The starting design is a 70-residue minibinder whose three helices sit against the loops of a PLAT domain-containing protein from Acanthomorphata. Every structure and every effect on binding described here comes from computational prediction, with nothing measured.

Target sequence: MFKYQLQVTTGQQSFGGTYDYVFLTLIGKEGESERTELKTCFGFRAGTVKDFTVKTTSSLGELLLIRVEKDPFLVFPEDEWYCSTIVVRTEGGEVLVFPCYRWICRGDKVELRGGRGRSNSLYFLNHILS

Starting binder sequence: NNARELRLFRQFLKDLVREETPDEAEEILAHFQKTLARSDGKNKDLYRGLAEIIEEGWRNLARKRAALGQ

Predicted structure:
């Protein structure tokens, strides 16, 4: 098992949160993770940061992209989500920042390119998290 | 056919009002209310069912605030 720590930031935009189901796929040079639900109790609230662990059965190699998808919450109408950033920390301590800064609708397949943070991953997180 | 989904949503809102602070529960209820109001309302029975459950949520929140002296 390979573990990735995720920090998902929802923007502070009015009604930018969502209670829809959010799924993430990690896309590396050597493979893709399974499509994984980012489980919450009460959704992604505007202006919050939520932490998740995503596990893979095999190494993905160098992490290149992530794919973000959103599915309906029960039978409820569309619930757009403003995702600001997704930060991924690897087991090796590498920190990758995936800027999003857009509204995500149901059925969208949003692929985000990551950039490496500095070698000091705590410094990078301190600048993202308040 | 929507009955199961409405039951699940009702339970979700009951849990929400029970487990979250009144201010957080209010924000979430307002979010669902706005989301429903933005829908085109094509399925009137579903819309009505969801609206009724949200109204139940508001009443439960009001009772919780009263019990807390707010």
């Amino acid at each position: 098992m390979f573990k990735y720590q995720l920090q998902v930031t929802t923007g502070q935009q009015s009604f930018g949160g969502t209670y829809d189901y959010v799924f993430l796929t990690l896309i590396g040079k050597e493979g893709e993770s399974e499509r994984t639900e980012l489980k919450t109790c009460f959704g992604f609230r505007a202006g919050t940061v939520k932490d998740f662990t995503v596990k893979t059965t095999s190494s993905l190699g160098e992490l290149l992209l992530i794919r973000v998808e959103k599915d309906p919450f029960l039978v409820f109408p569309e619930d757009e989500w403003y995702c600001s950033t997704i930060v991924v920390r690897t087991e090796g301590g590498e920190v990758l920042v995936f800027p999003c800064y857009r509204w995500i609708c149901r059925g969208d397949k949003v692929e985000l390119r990551g950039g490496r943070g500095r070698s000091n991953s705590l410094y990078f997180l301190n600048h993202i998290l308040s | 056919n929507n009955a199961r989904e409405l039951r699940l949503f009702r339970q979700f809102l009951k849990d929400l009002v029970r487990e979250e602070t009144p201010d957080e529960a209010e924000e979430i209820l307002a979010h669902f209310q706005k989301t429903l109001a933005r829908s085109d309302g094509k399925n009137k029975d579903l819309y009505r069912g969801l609206a009724e459950i949200i109204e139940e949520g508001w009443r439960n929140l009001a009772r919780k605030r009263a019990a807390l002296g707010q």

The binder's first helix lies along the target's Phe42 and a hydrophobic stretch from Phe73 to Phe76. The second meets target residues including Phe15, Tyr19, Arg45, Phe76, Pro77 and Asp79, and the third reaches Val75 and Phe76. Each candidate makes one substitution in the template, the best binder so far, which at first is the starting design.

Is predicted binding to the target diminished in the Ala30→Leu candidate? No, it is about the same. Ala30, on the second helix, only grazes the target's Phe15, and leucine finds no lasting partner despite its greater reach. The template keeps alanine.

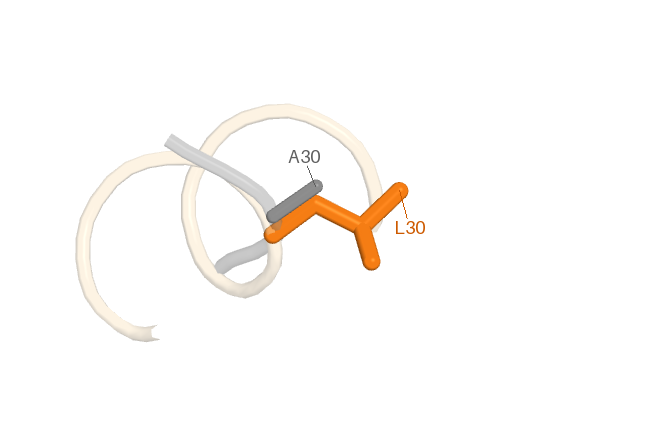
Ala30→Leu, with the old side chain in gray and the new in orange; target residues, blue in the close-ups, are too distant to be drawn here. These views use one predicted model apiece and draw its polar contacts as dashes; the text counts only contacts that most of the models share.

Does Leu46→Phe weaken the modelled interaction between binder and target? Yes, it does, and leucine stays. Both side chains rest against the target's Val75 from the third helix. The ring reaches no additional partner and may fit less comfortably than leucine, even though the binder's Tyr47 gains contact with the target's Pro77.

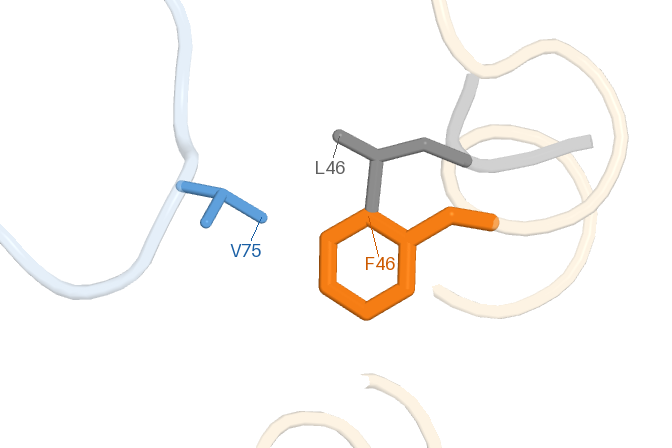
Leu46→Phe beside the target's Val75.

Before Leu16→Ile goes on an order sheet, is it expected to hurt binding? No, it is essentially neutral. Either isomer gives the target's Phe42 a hydrophobic partner on the first helix. Elsewhere, binder Glu20 gains a salt bridge to target Arg45 while binder Thr35 loses touch with target Pro77. The template is unchanged.

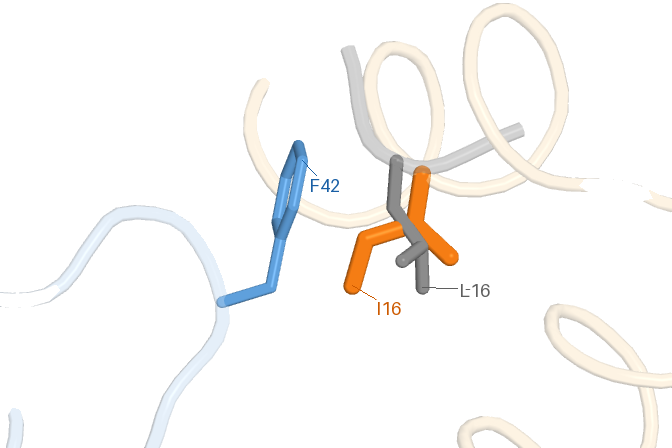
Leu16→Ile beside the target's Phe42.

Would Ala66→Lys tighten or loosen the predicted grip on the target? Likely neither. This position lies far along the third helix, where neither alanine nor the longer, charged lysine makes steady contact with the target. Alanine is retained.

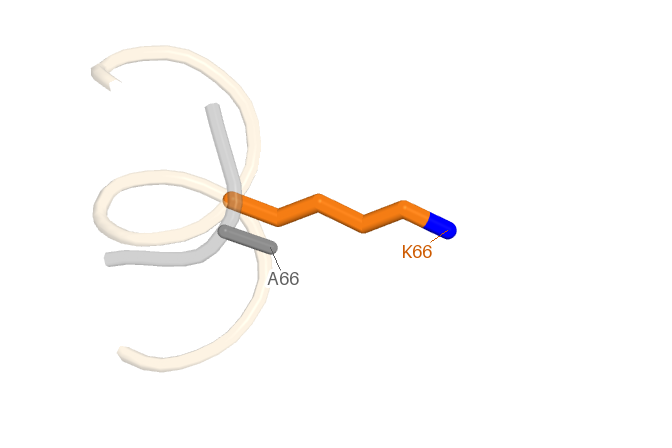
Ala66→Lys, with no target residue near enough to draw.

In computed binding, is Leu36→Val an improvement or a regression over the template? A regression, so it is set aside. Leu36, on the second helix, spans the target's Phe76 and Pro77, whereas valine reaches only Phe76. The shorter side chain probably covers this nonpolar patch less well, and a new contact between binder Tyr47 and Pro77 does not make up the difference.

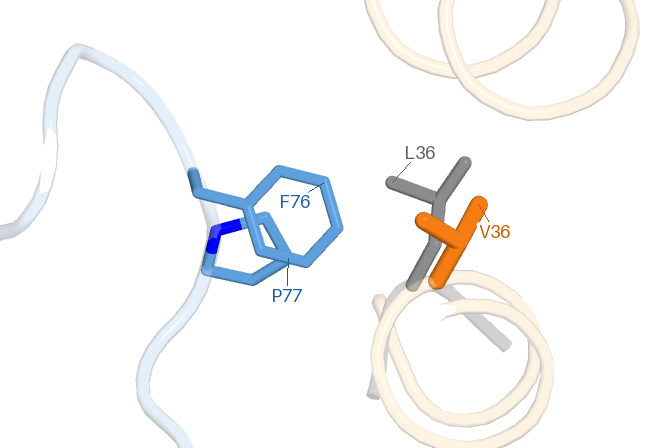
Leu36→Val with the target's Phe76 and Pro77.

Is Phe32→Trp a good idea or a bad one for binding? A bad one, as predicted binding drops. From the second helix, Phe32 nestles among the target's aromatic Tyr19, Phe73 and Phe76. Tryptophan keeps Tyr19 and Phe76 but loses Phe73, and binder Glu5 parts from target Leu74. The larger ring may crowd this cluster, and the template keeps phenylalanine.

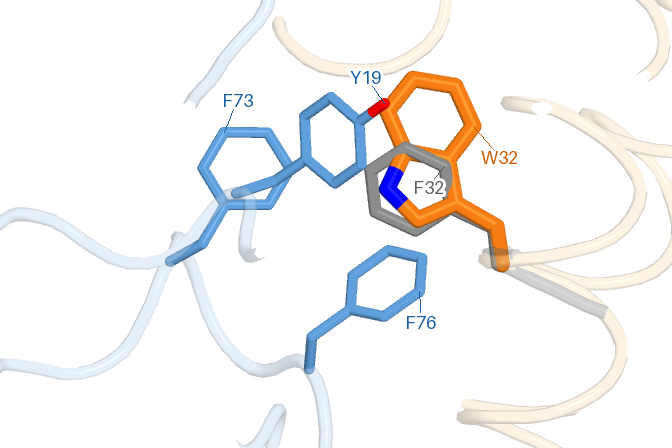
Phe32→Trp among the target's Tyr19, Phe73 and Phe76.

Is computed binding diminished in the Tyr47→Lys candidate? No, it is essentially undiminished. Neither the template's tyrosine nor the new lysine holds a steady target contact from this third-helix position. Binder His31 loses touch with target Gly17 at no evident cost, and the template stands.

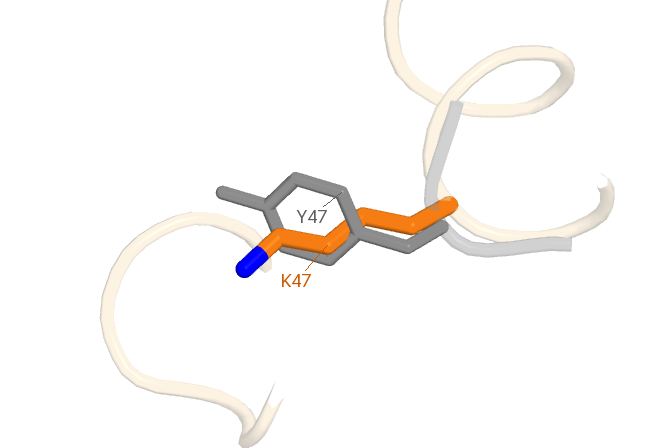
Tyr47→Lys, with no target residue close enough to show.

Does Gly41→Met weaken the predicted interaction? No, the interaction tightens. Glycine, in the binder loop after the second helix, has no side chain to offer, while methionine reaches the target's Pro77. Covering more of that nonpolar ring plausibly helps, although a salt bridge from binder Glu20 to target Arg45 also appears. Met41 joins the template.

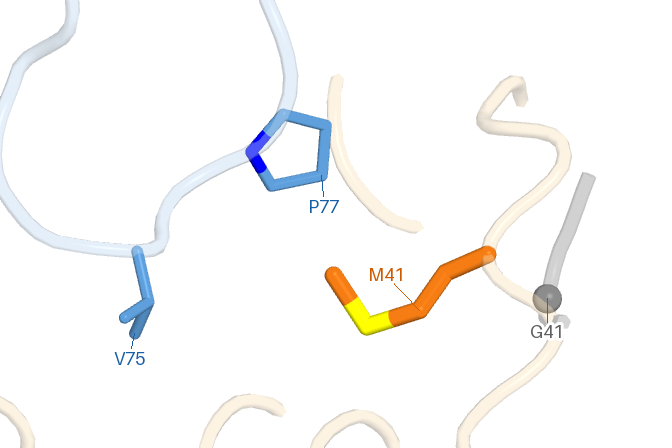
Gly41→Met near the target's Val75 and Pro77.

If Glu5→Asp were ordered, should it be expected to hurt binding? No, it is predicted to help. In the current template, Glu5 on the first helix touches the target's Leu74 and Val75 and hydrogen-bonds to the Val75 backbone. Aspartate does the same, and the salt bridge from binder Glu20 to target Arg45 is lost, so the contacts do not explain the gain. Asp5 is carried forward.

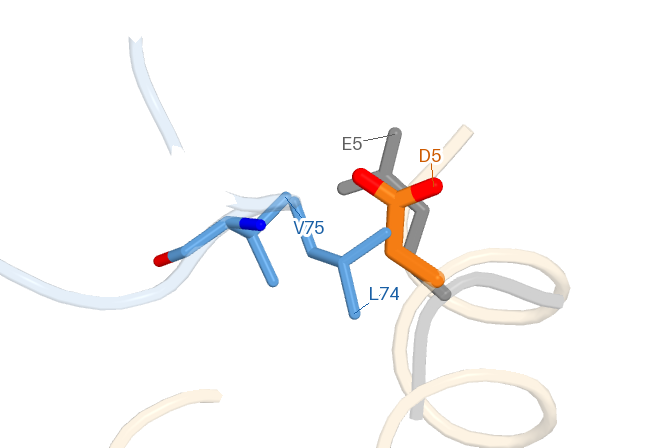
Glu5→Asp with the target's Leu74 and Val75.

Would Asn2→Phe tighten or loosen the modelled grip? Probably neither. Asparagine, at the start of the first helix, only brushes the target's Val75. Phenylalanine settles against it, but binder Phe9 loses contact with target Leu74, perhaps trading one hydrophobic contact for another. Asn2 remains.

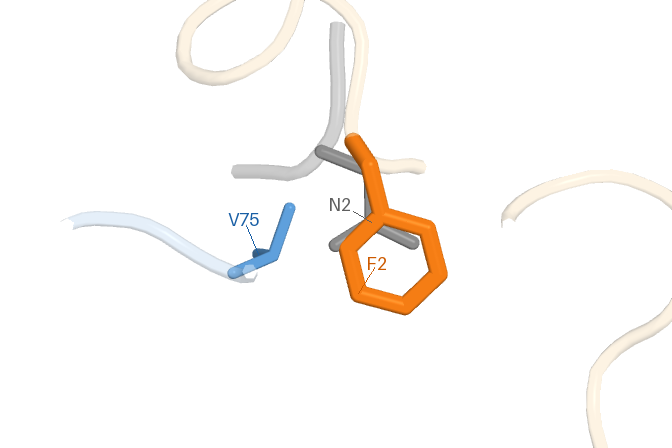
Asn2→Phe beside the target's Val75.

Is Ser39→Ile a predicted improvement or a regression relative to the template? A regression, and serine stays. Both residues touch the target's Pro77 from a binder loop, but with isoleucine the second helix loses contacts: His31 no longer hydrogen-bonds to target Asp79, Thr35 leaves that same residue, and Lys34 leaves target Phe15. The bulky, branched side chain may shift how the binder sits.

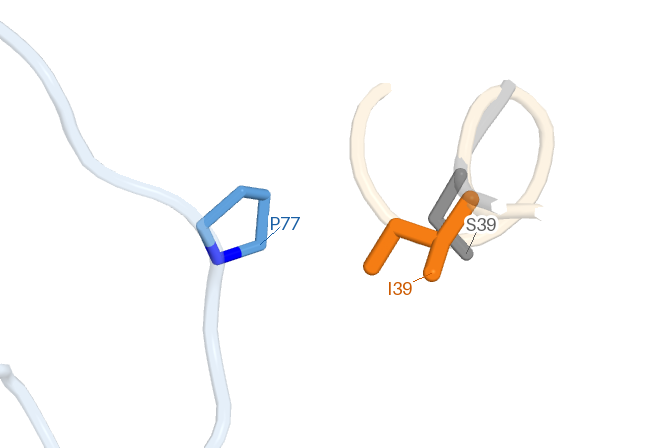
Ser39→Ile by the target's Pro77, with the earlier binder superimposed on the new pose.

Is Ile54→Glu a good or a bad idea for binding? Neither, really, since predicted binding holds steady. Isoleucine on the third helix leans on the target's Phe76, which glutamate scarcely reaches, and binder Phe9 also loses target Leu74. Tolerance of a charge suggests that position 54 is peripheral to the hydrophobic patch. The template keeps isoleucine.

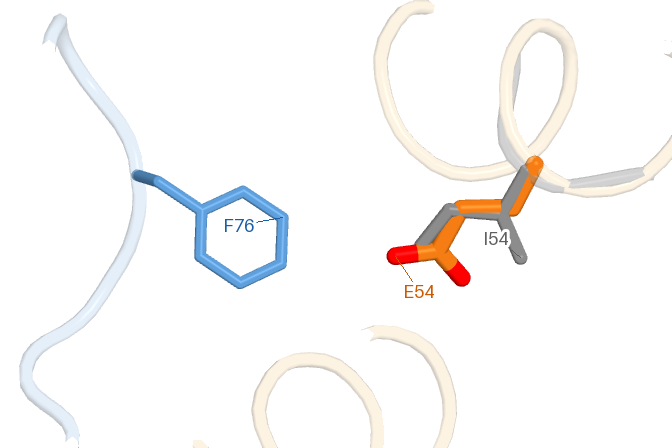
Ile54→Glu near the target's Phe76.

Is modelled binding diminished in the Thr35→Asn candidate? Yes, it is. Threonine on the second helix fits against the target's Phe76, Pro77 and Asp79. Asparagine exchanges that packing for a hydrogen bond to Asp79, and binder Met41 loses Pro77 as well. The new bond apparently cannot replace the close fit of threonine, which is retained.

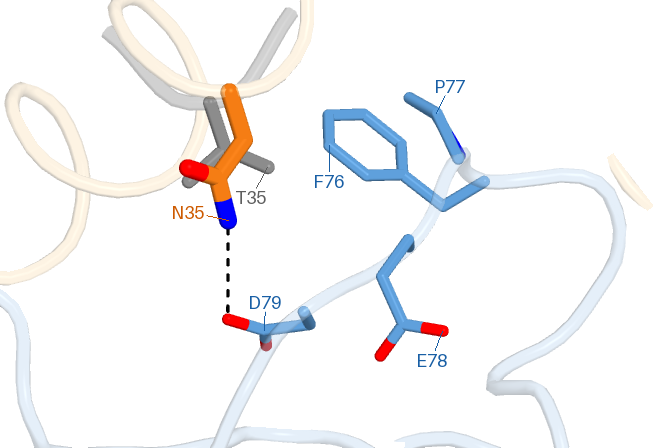
Thr35→Asn with the target's Phe76, Pro77, Glu78 and Asp79.

Does Leu50→Phe weaken the computed interaction? No, it strengthens it. Leucine on the third helix contacts only the target's Phe76, while phenylalanine lies against both Val75 and Phe76. The broader ring probably covers this hydrophobic loop more fully, and Phe50 enters the template.

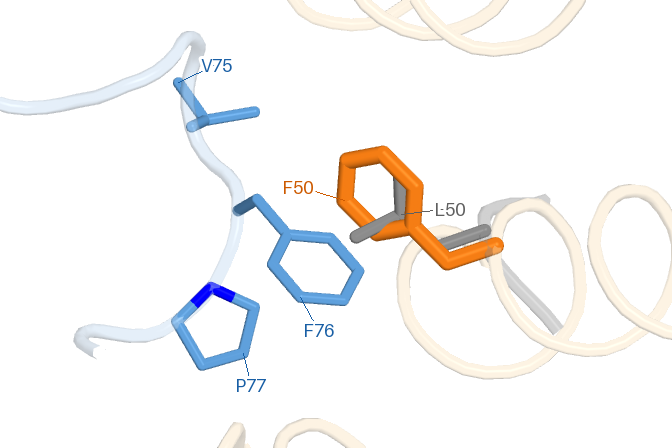
Leu50→Phe with the target's Val75, Phe76 and Pro77.

Before anyone orders Leu46→Trp, is it predicted to hurt binding? Yes, binding suffers in the model. Tryptophan still touches the target's Val75, but binder Asp5 loses its hydrogen bond to that residue's backbone. Binder Ile28 and His31 also part from target Arg45 and Phe15, respectively, although the Glu20 salt bridge returns. As with phenylalanine here, an aromatic ring seems too bulky, so Leu46 stays.

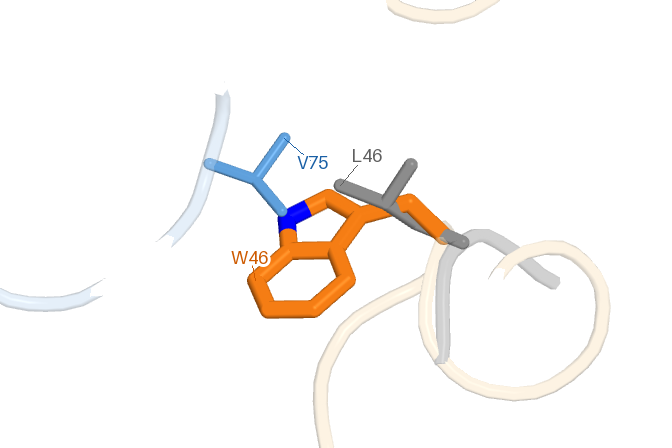
Leu46→Trp by the target's Val75, with the earlier binder superimposed on the new pose.

Would Ile28→Ser tighten or loosen the predicted grip? Tighten it. Isoleucine on the second helix rests against the target's Tyr19 and Arg45, whereas serine hydrogen-bonds to both. Arg45 also gains a salt bridge with binder Glu20 and trades its salt bridge with binder Glu24 for a backbone hydrogen bond, while binder Phe12 reaches Tyr19. A small hydroxyl-bearing residue likely suits the polar ends of these target side chains. Ser28 is adopted.

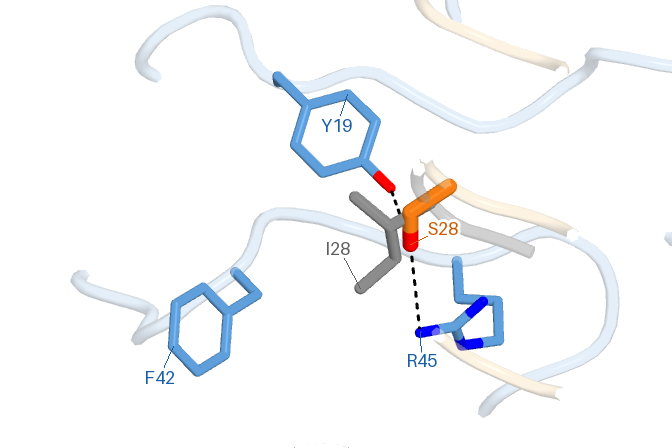
Ile28→Ser with the target's Tyr19, Phe42 and Arg45.

In predicted binding, is Phe32→Val an improvement or a regression? Neither, as it performs on par, and phenylalanine stays. Valine keeps the target's Tyr19 and Phe76 but loses Phe73. New contacts may compensate: binder Leu16 meets Tyr19, and binder His31 hydrogen-bonds to the backbone of target Gly17. Since tryptophan also loses Phe73, its poorer result more likely reflects bulk than that missing contact alone.

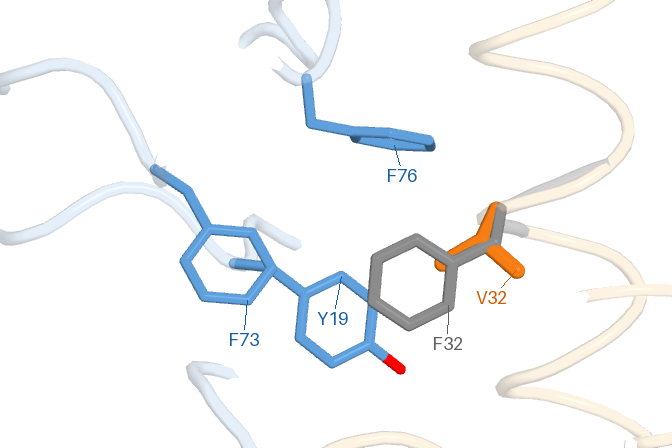
Phe32→Val among the target's Tyr19, Phe73 and Phe76.

Is His31→Leu a good idea or a bad one? A bad one, since computed binding falls. Leucine preserves the second helix's contacts with the target's Phe15, Gly17 and Tyr19, but it no longer touches Asp79 and its side chain cannot form histidine's hydrogen bond there. That lost polar link is the likely cause, and His31 is kept.

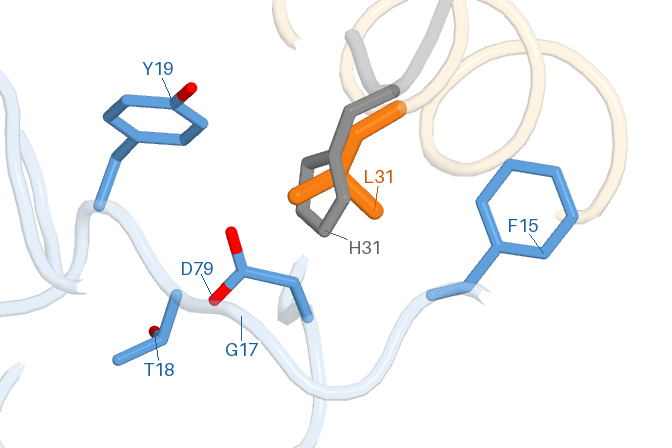
His31→Leu with the target's Phe15, Gly17, Thr18, Tyr19 and Asp79.

The best design in the series combines Glu5→Asp, Ile28→Ser, Gly41→Met and Leu50→Phe. It is predicted to bind far better than the starting design, and its interface is modelled with confidence.

Final binder sequence: NNARDLRLFRQFLKDLVREETPDEAEESLAHFQKTLARSDMKNKDLYRGFAEIIEEGWRNLARKRAALGQ

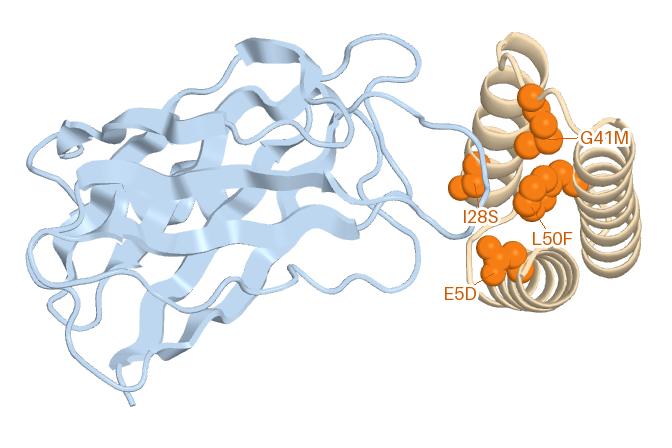
The whole final complex, with the target in pale blue, the binder in pale orange and the side chains that differ from the start as orange spheres.

For this target, the predictions favor a fitted hydrophobic surface over the loop from Phe73 to Pro77. The binder supplies it with Leu8, Phe9, Phe12, Phe32, Thr35, Leu36, Met41, Leu46 and Phe50, although the first three are never varied. Reach appears useful at binder positions 36, 41 and 50, where leucine, methionine and phenylalanine outperform smaller residues. Position 32 accepts phenylalanine or valine, and position 16 accepts leucine or isoleucine against the target's Phe42.

Around that surface, the predictions favor compact polar side chains on the binder: Asp5 at the backbone of target Val75, Ser28 at target Tyr19 and Arg45, and His31 at target Asp79. The substitutions tried at binder positions 2, 30, 47, 54 and 66 make little computed difference. The predictions argue against aromatic rings at 46, tryptophan at 32 and isoleucine at 39, as well as shortening Leu36 to valine, trading the packing of Thr35 for asparagine's hydrogen bond, or replacing His31 with nonpolar leucine.